Substitutions in a minibinder against the copper chaperone CopZ

The target is CopZ from Actinomycetes: MAEKVTLKVLGMDCTGCEQRLGTALRRLEGVSEATADHVTGDLTLRYDPAITTRAALIERVQTAGYEVGGGSGK

The starting design is a helical minibinder of 94 residues: SPEREEMIELMAVKAAGALHRLFGMSSEEADRLADRLARIAAAAGGDRRRMEREFARVLLPRFPGKREALRRLVARVHRVYRRAREVMRRRRAR

Structure prediction before any mutation:
């Protein structure tokens, strides 16, 4: 079953950044939706937890050079 | 190689945002130039000085007063390169 998570991404400041980041996340196996909103800083993801993890999603955001705002929603 | 293309994609994410923010480019031009700069960065193979020289050759003729912005762009793209390389190194070790 797909899970939905919203990550707070710091430093998104243009529409092109949102679109490219979304594309990079959708290339991860198990990610079916990735939508970024630079006004709120929200990155909304839908993913299959049998295939990938929240940590892997955060890692890709960080690899692309963005910080993910703190949250301990285990 | 698929890994090289993945690194280029990740660097292009950062490059597009930095070009728009630091150089004031339209989204469309920043997008096209970001891909070009990311490919230059991958070809430099982690050599930050080569990356800076090549980025300067592309950008400073059009933006001669923007040397500090150029250094910030290079630093940001180089950081993405290193992180992406580390992620791929760990992937190969599996």
């Amino acid at each position: 079953m797909a899970e939905k998570v919203t990550l707070k991404v710091l430093g998104m400041d243009c529409t092109g950044c949102e679109q490219r980041l979304g594309t990079a996340l959708r290339r991860l196996e198990g990610v079916s939706e990735a939508t970024a909103d630079h006004v709120t800083g929200d990155l909304t993801l839908r993913y299959d937890p049998a295939i990938t993890t929240r940590a892997a999603l955060i890692e890709r955001v960080q690899t692309a050079g963005y910080e993910v705002g703190g949250g301990s929603g285990k | 190689s698929p890994e090289r293309e993945e690194m280029i994609e990740l660097m292009a994410v950062k490059a597009a945002g930095a070009l728009h923010r630091l150089f004031g480019m339209s989204s469309e031009e920043a997008d096209r130039l970001a891909d070009r700069l990311a490919r230059i960065a991958a070809a430099a193979g982690g050599d930050r000085r080569r990356m800076e020289r090549e980025f300067a050759r592309v950008l400073l003729p059009r933006f001669p007063g923007k040397r500090e912005a150029l250094r910030r762009l290079v630093a940001r793209v180089h950081r993405v390169y290193r992180r992406a390389r580390e992620v791929m190194r760990r992937r190969r070790a599996r």

The site on CopZ includes a loop carrying Asp13 and Cys14, a helical stretch from Thr15 to Arg27, and another from Glu59 to Ala64 that leads into Gly65 and Tyr66. Its Leu21, Ala64 and Tyr66 offer a hydrophobic patch, while Arg20, Arg27 and Arg60 supply positive charge. All structures and outcomes here are computed predictions, untested by experiment. Each mutant is built on the best design so far, called the reference, and compared with it.

1. How does E6V compare with the reference? It is predicted to bind less well. The binder's Glu6, in helix 1, lies against the target's Arg60 and forms a salt bridge with it. Valine is short and uncharged, so losing that pairing is the likely cost, though the mutant cannot be placed reliably on the target. Glu6 stays.

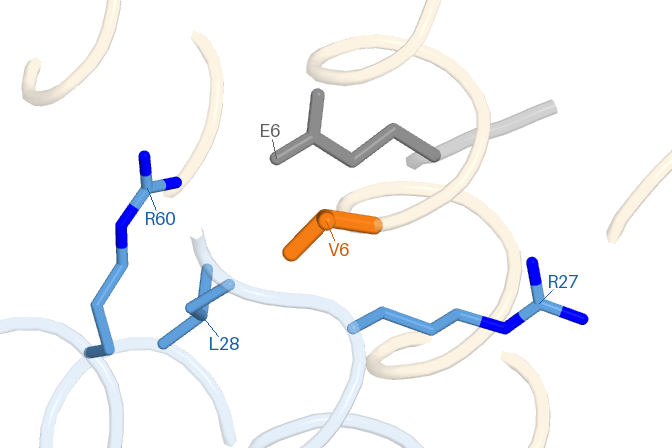
E6V is shown with the old side chain in gray, the new one in orange, and target residues Arg27, Leu28 and Arg60 in blue. Each close-up shows one of several predicted models, with close polar atoms joined by dashes; the description keeps to bonds found in a majority of the models.

2. Does binding go down after A12K/V87N? Yes, predicted binding falls sharply, and both substitutions are dropped. The binder's Ala12 grazes the target's Arg20, and its Val87, in helix 4, rests on the target's Glu59. Lysine may repel the arginine and asparagine may pack less well than valine, but their effects cannot be separated.

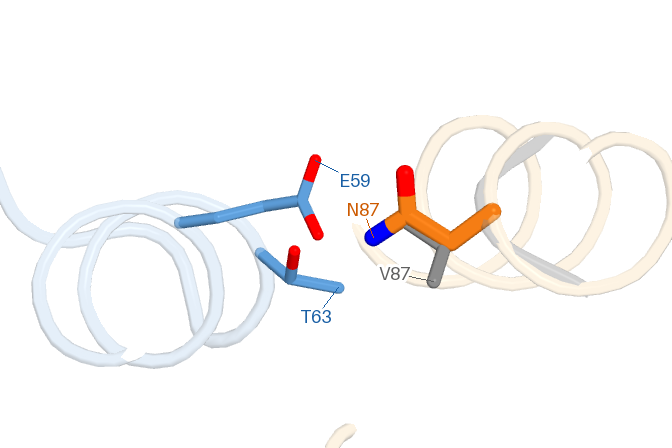
V87N is overlaid on the earlier design's pose beside target residues Glu59 and Thr63.

3. Is G17D harmful or helpful? Neither, according to the prediction. The binder's Gly17, in helix 1, only skims the target's Asp13, Cys14 and Cys17. Aspartate reaches further, packing against the target's Cys17 and hydrogen bonding to its Tyr66. The cost of partly burying a charge may cancel that gain. The reference keeps glycine.

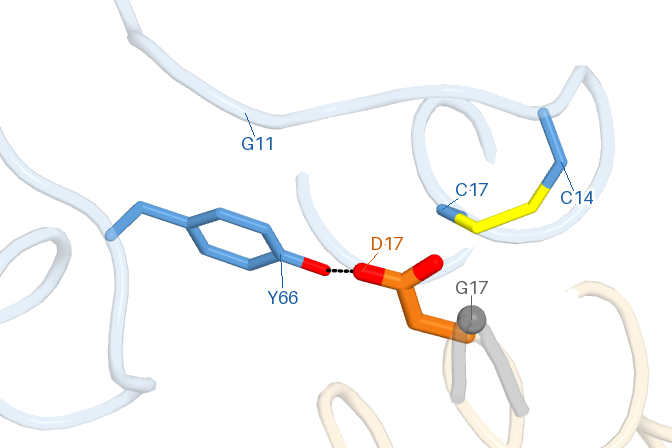
G17D is shown with target residues Gly11, Cys14, Cys17 and Tyr66.

4. Is the L33K mutant a stronger binder than the reference? No, it is modelled as about equivalent and is not kept. Neither leucine nor lysine at this helix 2 position makes lasting contact with the target, which fits the lack of effect.

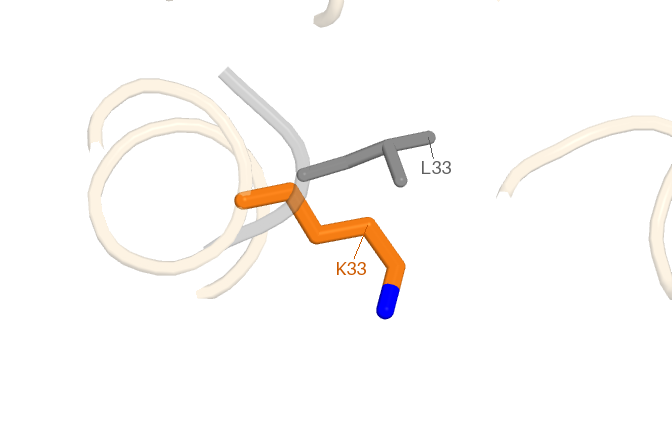
L33K is shown with no target residue near enough to draw.

5. How does E9N/R83Y/R91W fare? It is predicted to fall far below the reference and is discarded. The substitutions remove the binder's Glu9, which pairs with the target's Arg27, and Arg83, which lies on the target's Thr63 and hydrogen bonds to its Gln62 backbone. Replacing the binder's Arg91 could ease repulsion from the target's Arg60, but any such relief appears to be outweighed.

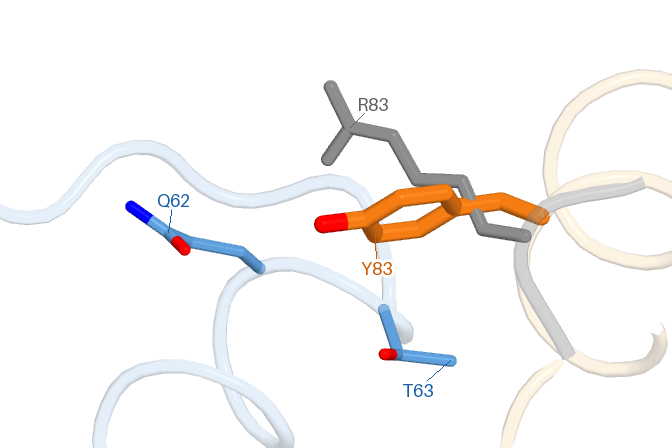
R83Y is shown with target residues Gln62 and Thr63.

6. Does E9R lower binding? Yes, computed binding drops steeply, so Glu9 stays. No dependable bound arrangement emerges, but the old contact suggests a reason: the salt bridge to the target's Arg27 is lost, and a positive side chain would face another positive one.

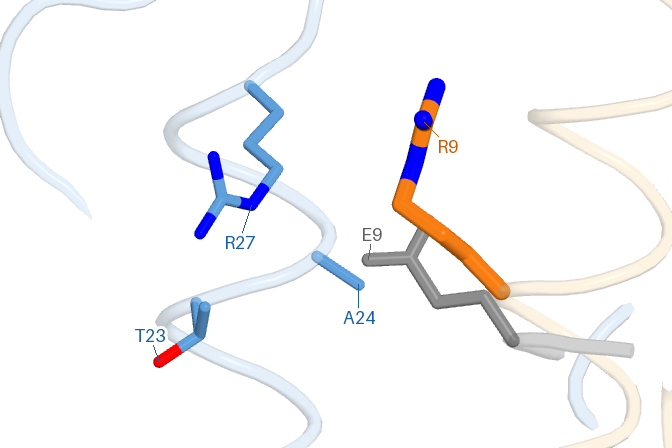
E9R is shown with target residues Thr23, Ala24 and Arg27.

7. Does R21H/V80T help or harm? It is predicted to do considerable harm and is set aside. The binder's Arg21 forms a salt bridge with the target's Asp13, and its Val80 sits against the target's Ala64. Histidine is shorter and mostly neutral, while threonine brings a hydroxyl to a nonpolar contact. Either change could be responsible.

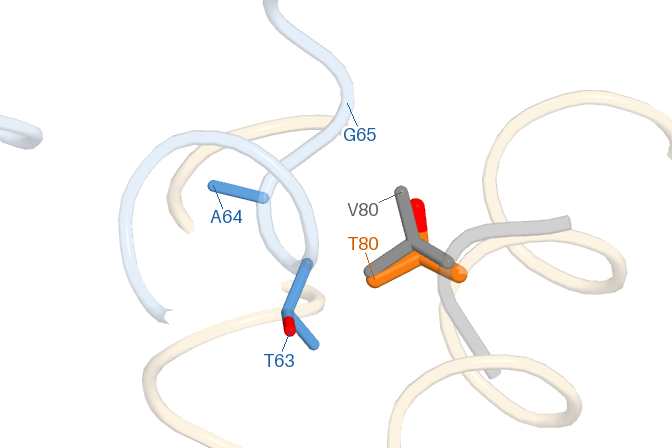
V80T is shown with target residues Thr63, Ala64 and Gly65.

8. Does V13Y make a stronger binder? No, it is expected to be much weaker and is not adopted. The binder's Val13, in helix 1, nestles among the target's Arg20, Leu21, Ala64 and Tyr66. A tyrosine ring is probably too large for this hollow, although the mutant's own contacts remain uncertain.

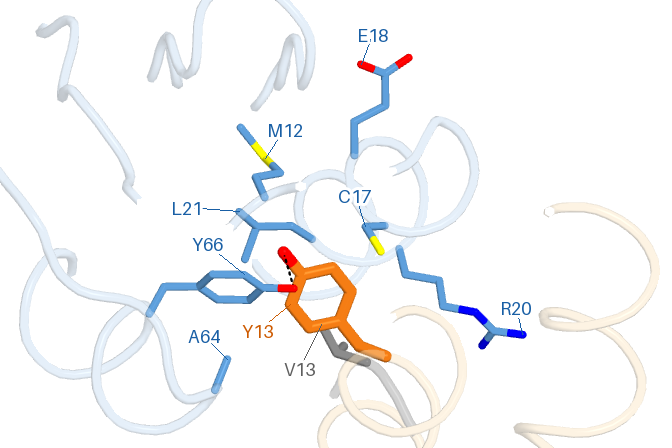
V13Y is shown among target residues including Cys17, Arg20, Leu21, Ala64 and Tyr66.

9. How does G17D/S27D/F55L compare with the reference? It is predicted to outperform it, and all three substitutions are carried forward. In helix 2, the binder's Ser27 only brushes the target's Gly16, whereas Asp27 lies against the target's Thr15 and hydrogen bonds to its side chain and backbone. Aspartate suits the exposed backbone amides at the start of a helix. The binder's Asp17 again hydrogen bonds to the target's Tyr66, and position 55, in helix 3, has no stable target contact before or after. Since G17D alone is neutral, Asp27 is a plausible contributor, but no mutant isolates it.

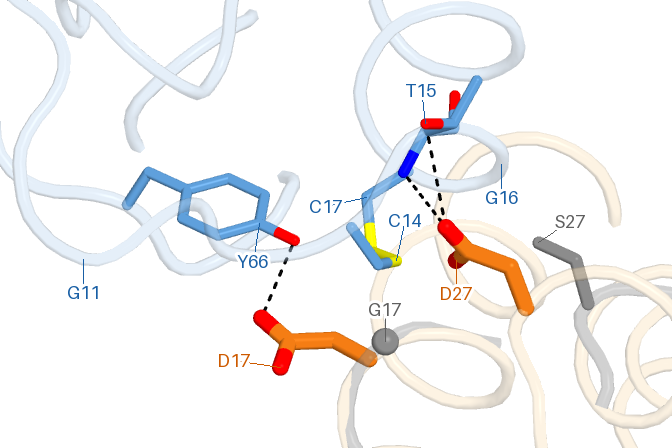
G17D and S27D are shown with target residues including Thr15, Gly16, Cys17 and Tyr66.

10. Does binding decline with K14F/D27L/D31K? Yes, the predicted decline is large, and the reference stands. The binder's Lys14 hydrogen bonds to the backbone of the target's Gly65, which a phenylalanine side chain cannot do. Leucine likewise cannot keep Asp27's hydrogen bonds to the target's Thr15, and D31K reverses a charge paired with the target's Arg20. Any of these losses may matter.

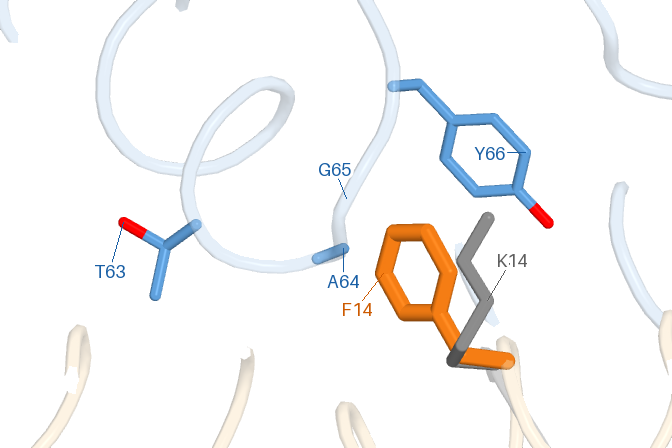
K14F is overlaid on the earlier design's pose beside target residues Thr63, Ala64, Gly65 and Tyr66.

11. Is V13I harmful or helpful? Helpful, by the prediction, and it joins the reference. Isoleucine touches the target's Arg20, Leu21 and Tyr66, just as valine does. Its extra carbon may fill the hollow more snugly without the crowding suspected for tyrosine.

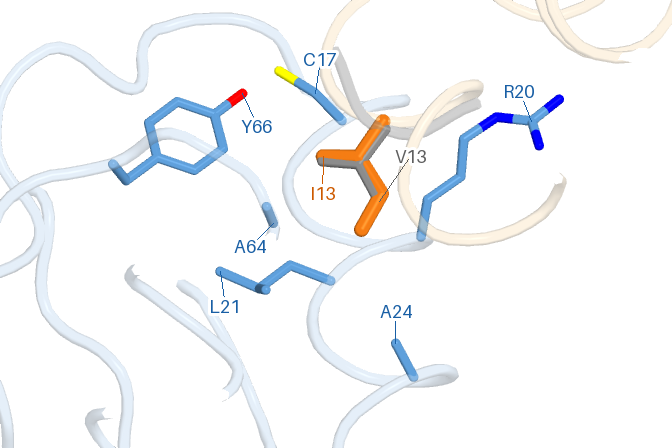
V13I is shown among target residues including Arg20, Leu21, Ala64 and Tyr66.

12. Is K14L/R83Y stronger than the reference? No, it is modelled as far weaker, and neither substitution is kept. The binder's Lys14 and Arg83 hydrogen bond to the target's backbone at Gly65 and Gln62, respectively. Leucine has no side-chain donor, and rigid tyrosine may not reach the same spot. R83Y again comes with another change, so its own cost is unknown.

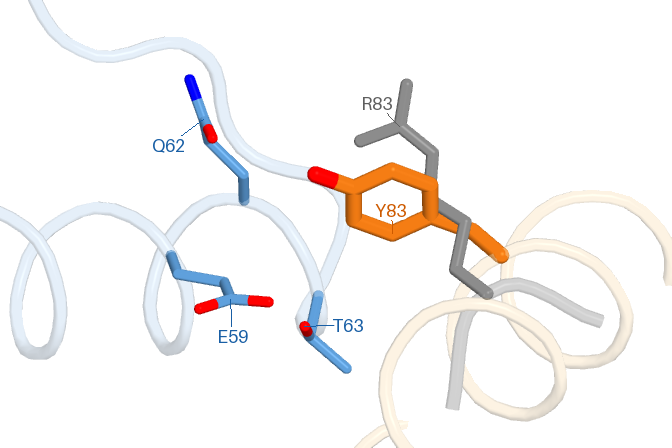
R83Y is shown with target residues Glu59, Gln62 and Thr63.

13. How does M11L/L33K fare against the reference? It is predicted to bind better and becomes the new reference. Neither position holds a steady contact with the target, before or after, so direct contacts do not explain the result. Elsewhere, the binder's Asp27 gains a hydrogen bond to the target's Gly16 backbone, and its Asp35 gains a salt bridge with the target's Arg20. Helix 2 may settle a little differently. L33K alone is neutral in the starting design, but M11L is never tried alone, so the credit stays with the pair.

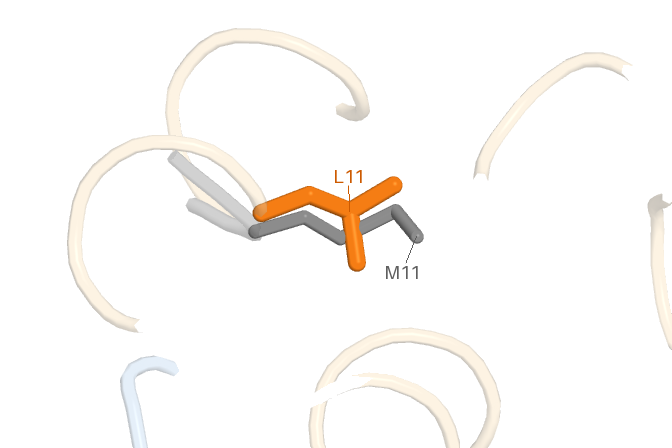
M11L is shown with no target residue near enough to draw.

14. Does L10Q/V87H reduce binding? Yes, computed binding is far lower, and the pair is rejected. The binder's Leu10 lightly touches the target's Ala24, Arg60, Thr63 and Ala64, while its Val87 leans on the target's Glu59. More polar side chains may disturb this packing, although which position matters more is unresolved.

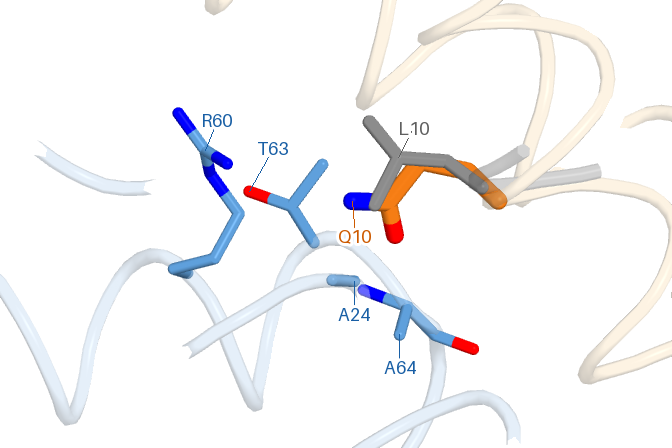
L10Q is shown with target residues Ala24, Arg60, Thr63 and Ala64.

15. Does I13E/D17I/V80H help or harm? It is predicted to harm binding greatly, so the reference is unchanged. Glutamate would put a charge against the target's Leu21, isoleucine cannot keep Asp17's hydrogen bond to the target's Tyr66, and histidine may crowd the target's Ala64. These are inferences from the old contacts, since the mutant yields no trustworthy complex.

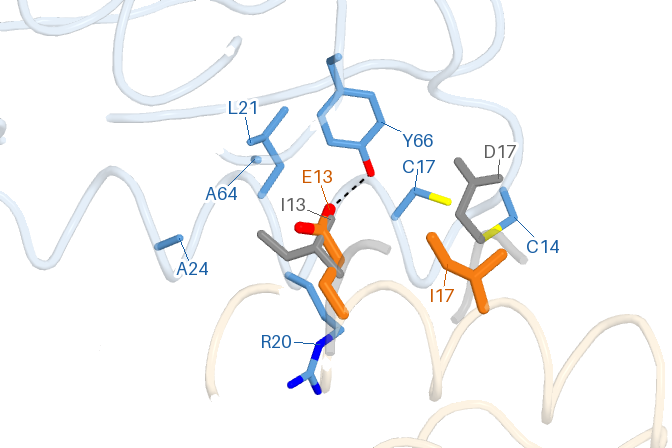
I13E and D17I are shown with target residues including Cys17, Arg20, Leu21 and Tyr66.

16. Is the A84L mutant a stronger binder? No, its predicted binding is about level, and alanine stays. In helix 4, the binder's Ala84 scarcely reaches the target's Thr63, whereas leucine packs against it. The binder's Leu10 also settles onto the target's Thr63 and Ala64, but its Val87 loses contact with the target's Glu59. The gains and the loss may offset each other.

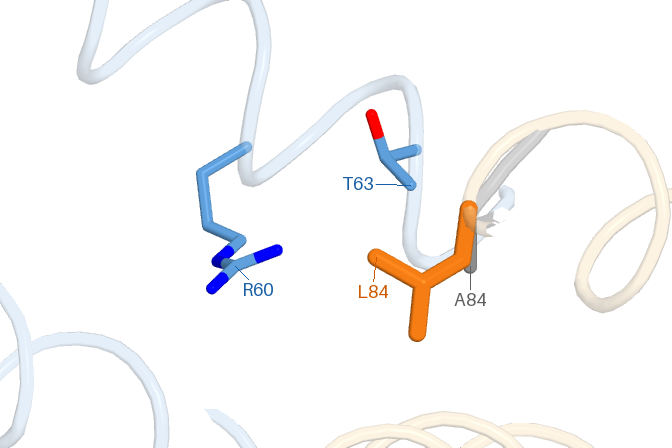
A84L is shown with target residues Arg60 and Thr63.

The best design overall carries M11L/V13I/G17D/S27D/L33K/F55L and is predicted to bind far better than the start, with a confidently modelled interface: SPEREEMIELLAIKAADALHRLFGMSDEEADRKADRLARIAAAAGGDRRRMERELARVLLPRFPGKREALRRLVARVHRVYRRAREVMRRRRAR

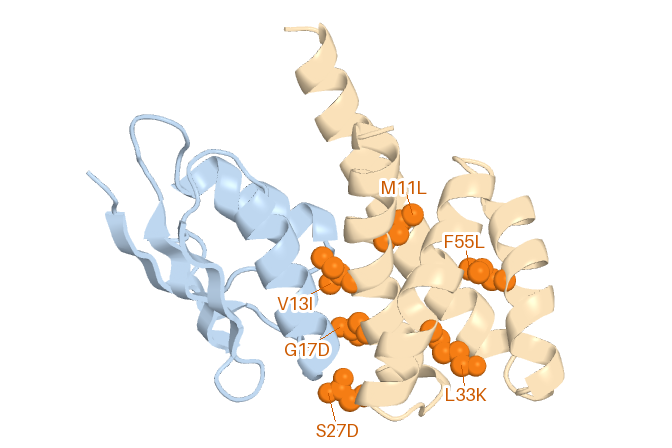
The final complex is shown with the target in pale blue, the binder in pale orange, and side chains that differ from the start as orange spheres.

Against CopZ, the predictions favor a medium-sized, branched hydrophobic residue at binder position 13, with isoleucine ahead of valine and tyrosine far behind. Around it, they favor acidic side chains facing the target's arginines: the binder's Glu6 for Arg60, Glu9 for Arg27, and Asp31 and Asp35 for Arg20. The best design also uses Asp27 to hold the target's Thr15 and Gly16, and Asp17 to reach its Tyr66, though Asp17 brings no predicted gain alone.

On the less direct evidence of combined substitutions, the predictions favor keeping the binder's long basic Lys14, Arg21 and Arg83, along with nonpolar Leu10, Val80 and Val87. They disfavor removing or reversing the acidic charges, and putting a large ring or a charge into the hydrophobic hollow. An added contact does not guarantee better predicted binding, and positions that do not touch the target can still matter.